# Tuning a nanobody against a phage cold-shock domain

The nanobody covered a face of the target built from β-strands and adjoining loops, where exposed aromatic rings lay beside prolines and charged side chains. The target was a cold-shock domain (CSD)-containing protein from an uncultured Caudovirales phage.

Target sequence: MSDLEVYSGEVVWFHVEYGYGFITWQKDGVDQPDMFAHFSDIVLEGFKLLKAGQQVTFSLGTNNEGRPKATDIRIVG

Starting nanobody: QVQLQESGGGLVQAGGSLRLSCAASGSTSDIRTMGWYRQAPGKQREFVAISSRTATLDAGSVKGRFTISRDNAKNTVYLQMNSLEPEDTAVYYCNVPDPFGDYWGQGTQVTVSA

Modelled complex:
């Protein structure tokens, strides 16, 4: 139950005031729809935000509306 | 500015099909993602499907019955809805996420009668 797969992606944009954005990514080399990223899912000390072009890792989850979202988002580049 | 116009809603009997369209106009050159959500009276808005320029994803609750597709040249997204059930009754909204605030259409009503 606890072995969540980790994916890599690149931040497309992130709206600091609204606290969300999108990550472009692939699964097994296949392009996927941009992944929704919310500030509450960012693993970062201090103010949680992303910037366009940052390389990230993340796992998959869903938001309250059932939309796929990134979880455990970590900046790696 | 982006404006979104949905069309294709209506009344259909259970088991039937509808095809929704959403055309984006205005400043459309940077649109990467277009999507569909729905909201029944008194319920929380629910994700239905999204399309980037190259890939699509739909919600598990409609898996296999709804197909999202996109014409990038026209900045138009479609939702083909098959095997409709009364629980699919809702206002269907087109959405374009944006760094400065999402754009939403005014919605198109889909009503599925038993």

All structures and changes in binding described here were computed, and none was measured. Numbering is sequential along each chain, without an antibody scheme. Mutations were always in the nanobody, and each variant was built on and compared with the best design so far, called the reference.

## 1. P97S + G101T

In CDR3, P97 rested against target F22, while G101 grazed target Y18 and Y20. The variant badly underperformed the starting design in silico. No reliable pose emerged, but losing proline's packing or glycine's backbone freedom could have disturbed the loop.

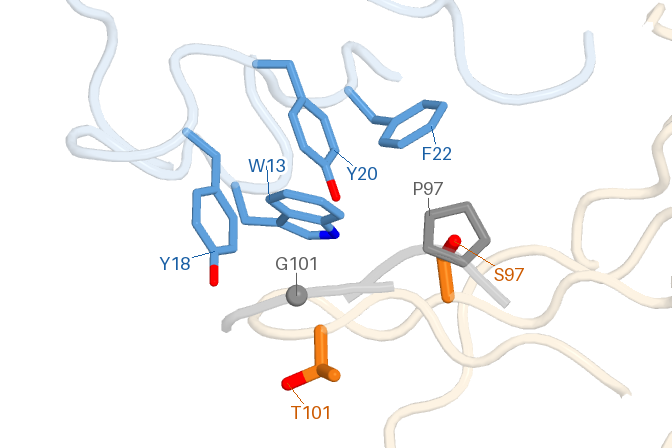
P97S + G101T near target W13, Y18, Y20 and F22, with old side chains gray, new ones orange and target residues blue. In every panel, a dashed line is a polar contact in that particular model; the description keeps to bonds found in a majority of the models.

## 2. D98E + P99K

D98 in CDR3 brushed target W13 and Y20, while P99 packed against W13 and made a backbone hydrogen bond to target H15. Predicted binding weakened sharply. The new contacts were uncertain, though flexible lysine may have been a poor substitute for a ring lying against tryptophan.

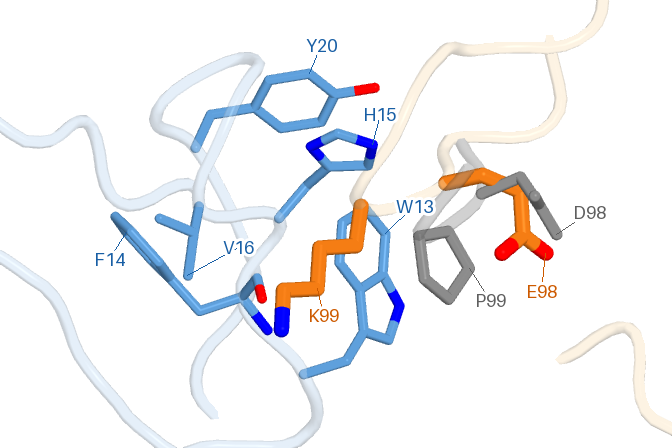
D98E + P99K beside target W13, H15 and Y20.

## 3. I50P + F100H

I50 in CDR2 leaned on target P33, and F100 in CDR3 skimmed target H15 and Y18. This pair underperformed in silico and could not be placed reliably. Proline lacks a backbone NH and may have distorted the strand leading into CDR2.

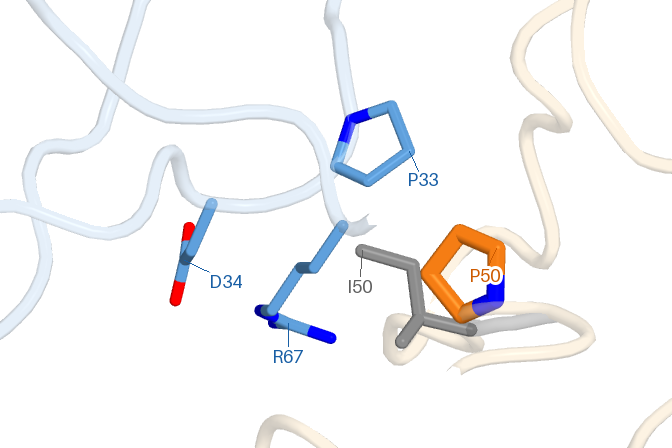
I50P with target P33, D34 and R67.

## 4. P99V + F100L

P99 supplied CDR3's contact with target W13, whereas F100 only just reached target H15 and Y18. The mutations were predicted to weaken binding greatly. The pose was unclear, but both replacements were hydrophobic, suggesting that shape or rigidity mattered beyond nonpolar character.

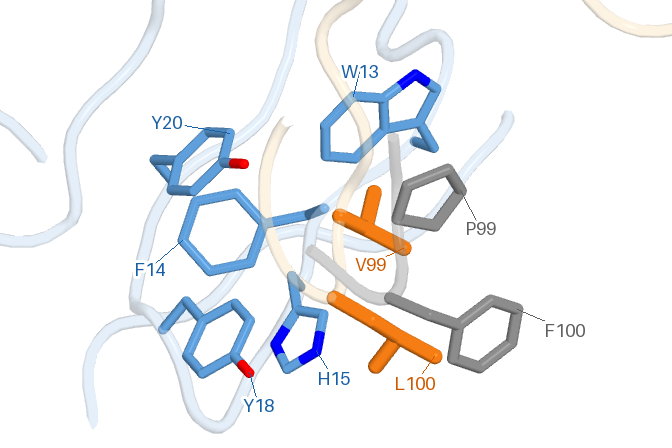
P99V + F100L near target W13, H15 and Y18.

## 5. R32K + D98F

R32 in CDR1 lay against target V12 and formed a salt bridge with target D34, while D98 bordered target W13 and Y20. The variant underperformed in silico, without dependable contacts. Lysine kept the charge, so arginine's reach or the aspartate at 98 may have been missed.

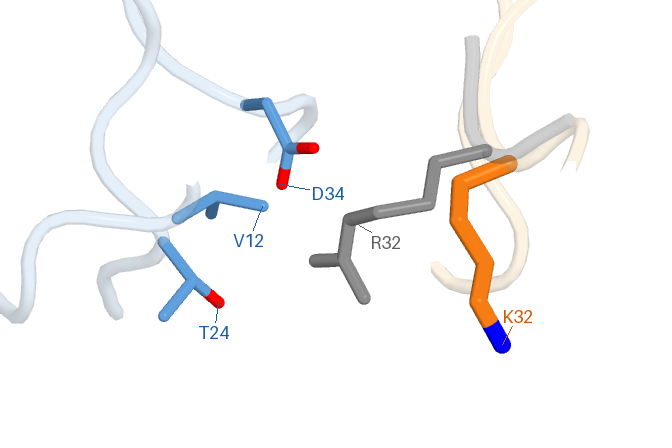
R32K with target V12, T24 and D34.

## 6. S52N + P99G

S52 in CDR2 lightly touched target Q32, P33 and D34, and P99 sat on target W13. Binding was predicted to weaken substantially. No clear pose resulted, but glycine would remove the packing ring and probably loosen CDR3.

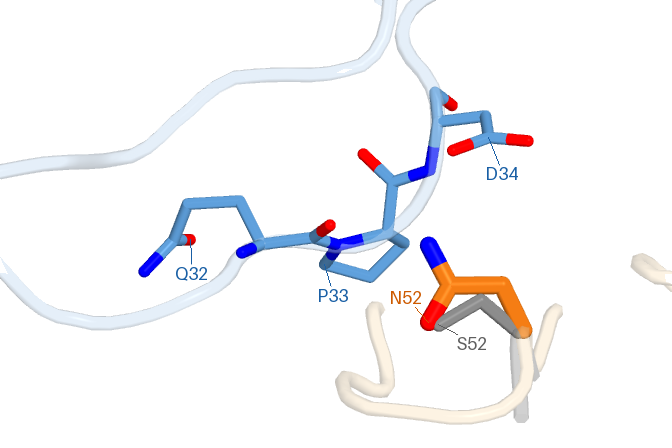
S52N beside target Q32, P33 and D34.

## 7. I50K + D102E

I50 met target P33, and D102 in CDR3 hydrogen-bonded to target Y20. In silico, the pair underperformed by a wide margin. Its geometry was unresolved. Lysine may have put charge into a nonpolar contact, or the longer glutamate may have misaligned the hydrogen bond.

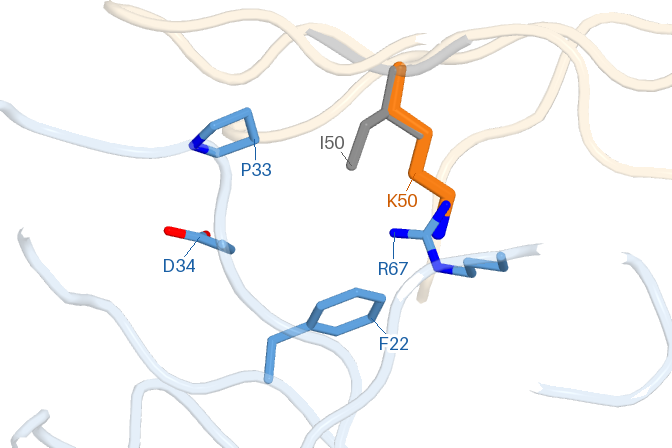
I50K near target F22, P33, D34 and R67.

## 8. S52V + D98L

Both original residues made glancing contacts, S52 around target P33 and D98 with target W13 and Y20. Predicted binding became much weaker, with no trustworthy pose. Those faint contacts did not explain the loss, although either polar group might have supported its own loop.

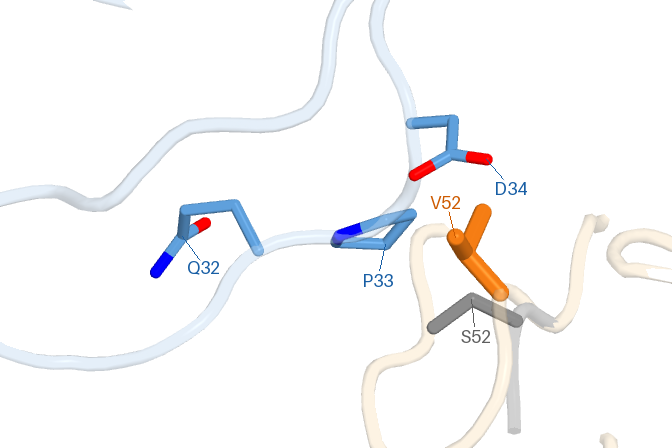
S52V with target Q32, P33 and D34.

## 9. F100Y + D102T

F100 sat at the fringe of target H15 and Y18, while D102 held its hydrogen bond to target Y20. The variant underperformed heavily in silico. Its contacts could not be assigned, but threonine may have lost that bond without adding useful packing.

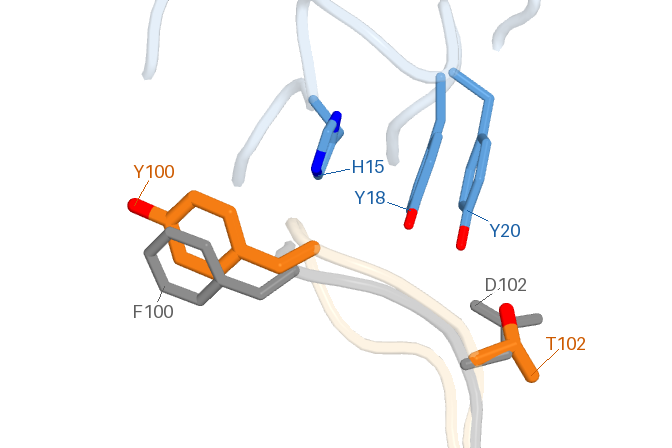
F100Y + D102T beside target H15, Y18 and Y20.

## 10. T33N + F100V

T33 in CDR1 scarcely reached target D34 and R67, and F100 brushed target H15 and Y18. This variant outperformed the starting design in silico and became the reference.

N33 packed against target D34 and hydrogen-bonded to both its side chain and backbone, while V100 remained peripheral. Asparagine's amide, a good partner for aspartate, was the likelier source of the gain, though neither mutation was tried alone.

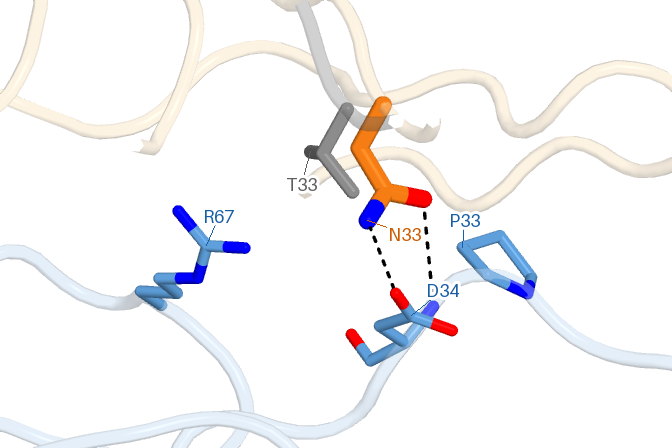
T33N near target P33, D34 and R67.

## 11. S52V + D98M

In the new reference, S52 packed against target P33, and D98 still grazed target W13 and Y20. The pair was predicted to weaken binding markedly and gave no reliable pose. Branched valine may have crowded CDR2, but it again came with the loss of D98.

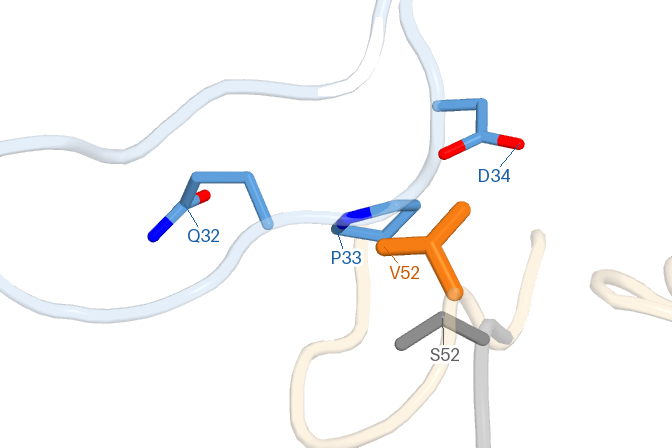
S52V alongside target Q32, P33 and D34.

## 12. L57M + P99V

L57 in CDR2 spanned target P33 and P68, while P99 engaged target W13 and H15. The variant underperformed in silico, and its placement was uncertain. P99V had now appeared in two losing pairs, which cast suspicion on it without clearing methionine.

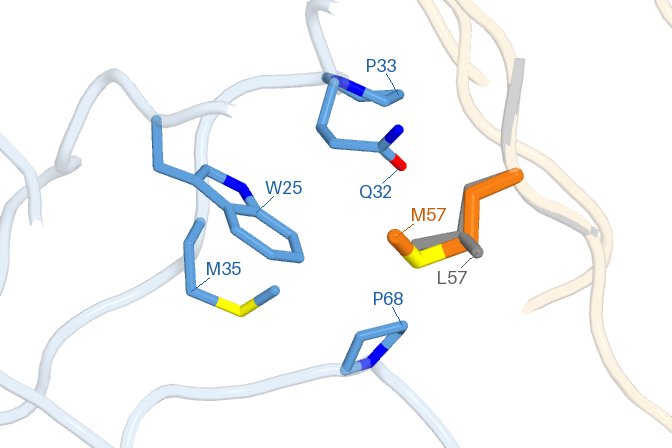
L57M near target W25, P33 and P68.

## 13. R32H + T54K

R32 contacted target V12 and paired with target D34, whereas T54 in CDR2 hardly touched target D31. Modelled binding weakened steeply. No firm contacts emerged, but histidine, shorter and mostly neutral, probably could not sustain the salt bridge.

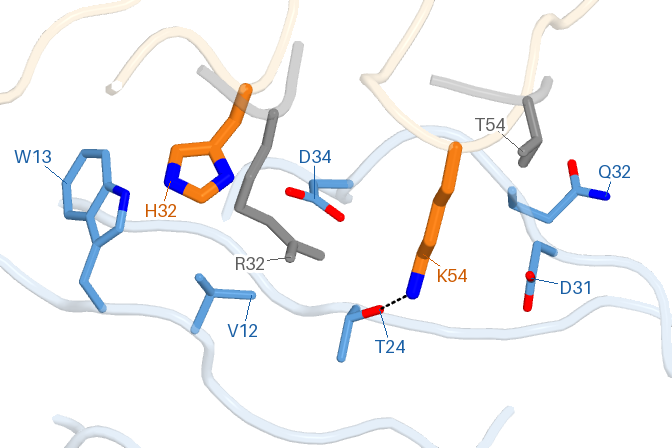
R32H + T54K with target V12, D31 and D34.

## 14. V100S + D102F

V100 skimmed target H15 and Y18, and D102 hydrogen-bonded to target Y20. The mutations were predicted to strengthen binding, and both joined the reference.

F102 packed against Y20, while S100 made no persistent target contact. An exposed tyrosine offers a broad ring as well as a hydroxyl, and phenylalanine plausibly used that surface better than aspartate, glutamate or threonine. Serine may also have helped by suiting a position left to solvent.

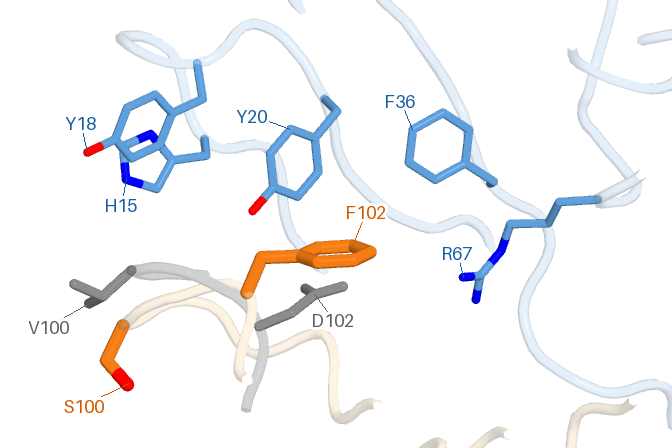
V100S + D102F near target H15, Y18 and Y20.

## 15. N33H + T56M

N33 was hydrogen-bonded to target D34, and T56 in CDR2 lightly touched target P33. The variant strongly underperformed the reference in silico. With the pose unresolved, one possibility was that histidine's bulkier ring could not reproduce the amide's bonding geometry.

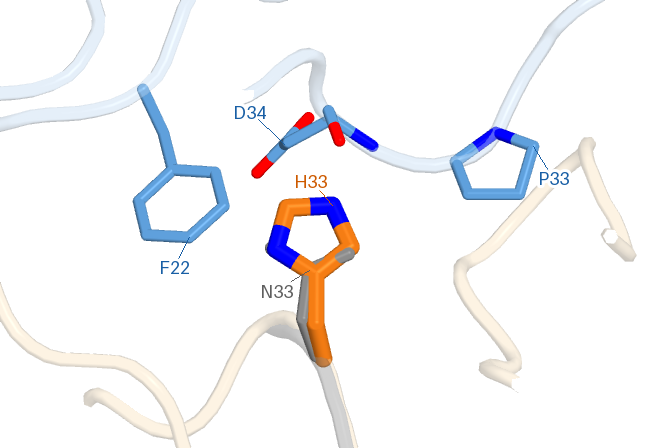
N33H beside target F22, P33 and D34.

## 16. L57Y + D58Y

L57 lay against target P33 and P68, while its CDR2 neighbour D58 had no lasting target contact. The pair outperformed the reference in silico and was carried forward.

Y57 kept both proline contacts, and Y58 still had no steady partner. Elsewhere, nanobody R32 and S52 gained packing against target D34, and S52 gained a hydrogen bond to that residue's backbone as N33 lost its own. Aromatic rings pair well with proline, so Y57 may have reseated the interface, although removing the charge at 58 could also have contributed.

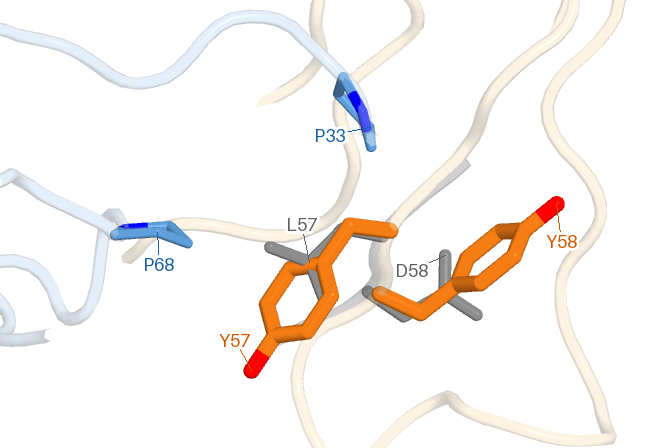
L57Y + D58Y with target P33 and P68.

## 17. A55I + T56I

In CDR2, A55 nestled against target Q32 and P33, and T56 grazed P33. Binding was predicted to weaken considerably. The complex could not be modelled with confidence, but two branched side chains may have been too bulky for this close approach.

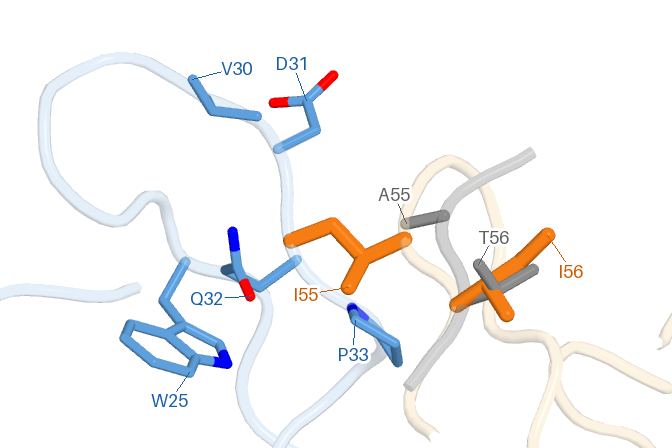
A55I + T56I near target D31, Q32 and P33.

## 18. D98N + G101V

D98 brushed target W13 and Y20, and G101 bordered target Y18 and Y20. The variant underperformed severely in silico, leaving no dependable pose. Direct contacts offered little explanation, so altered CDR3 shape was a plausible cause.

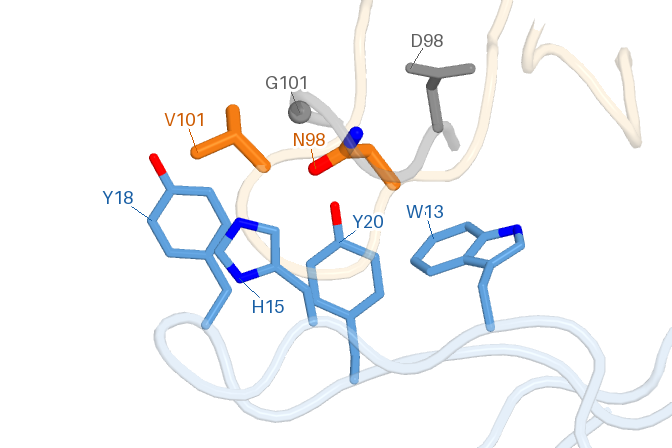
D98N + G101V beside target W13, Y18 and Y20.

## The resulting design

Variant 16 was the best overall, carrying T33N + L57Y + D58Y + F100S + D102F. It far outperformed the starting nanobody in silico, and its interface was predicted with moderate confidence.

Final sequence: QVQLQESGGGLVQAGGSLRLSCAASGSTSDIRNMGWYRQAPGKQREFVAISSRTATYYAGSVKGRFTISRDNAKNTVYLQMNSLEPEDTAVYYCNVPDPSGFYWGQGTQVTVSA

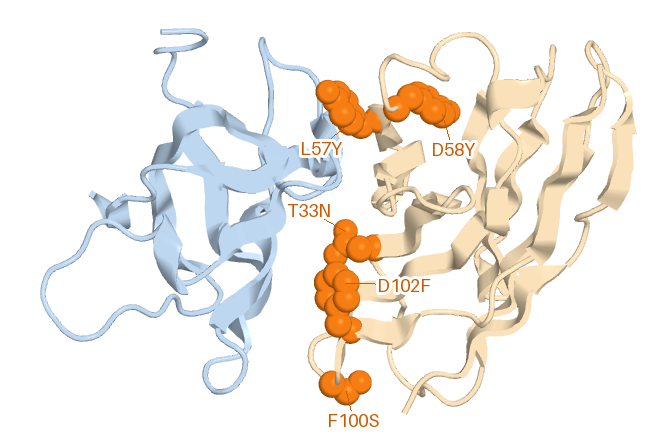
The final complex, with the target pale blue, the nanobody pale orange and side chains differing from the start as orange spheres.

## What this target wants from a binder

The predictions favored polar partners around target D34: arginine at nanobody position 32 for the salt bridge, with asparagine at 33 and serine at 52 for hydrogen bonds. Target P33 suited nonpolar packing from nanobody I50, a small A55 and an aromatic Y57, which also reached target P68. On the aromatic patch, rings met rings, with nanobody P97, P99 and F102 against target F22, W13 and Y20, respectively.

Other modelled contacts came from positions that were never varied. Framework Y37 and R45 met target E65, the latter through a salt bridge, framework F47 lay along target E65 to P68, and R53 in CDR2 hydrogen-bonded to target T24.

The predictions disfavored variants that replaced the CDR3 prolines, put proline or lysine at 50, enlarged 52 or 55, or placed histidine at 32 or 33. Every variant altering D98 or G101 also lost ground despite their sparse contacts, whereas position 100 accepted valine and serine. Because all mutations came in pairs, these preferences for individual positions remained inferences.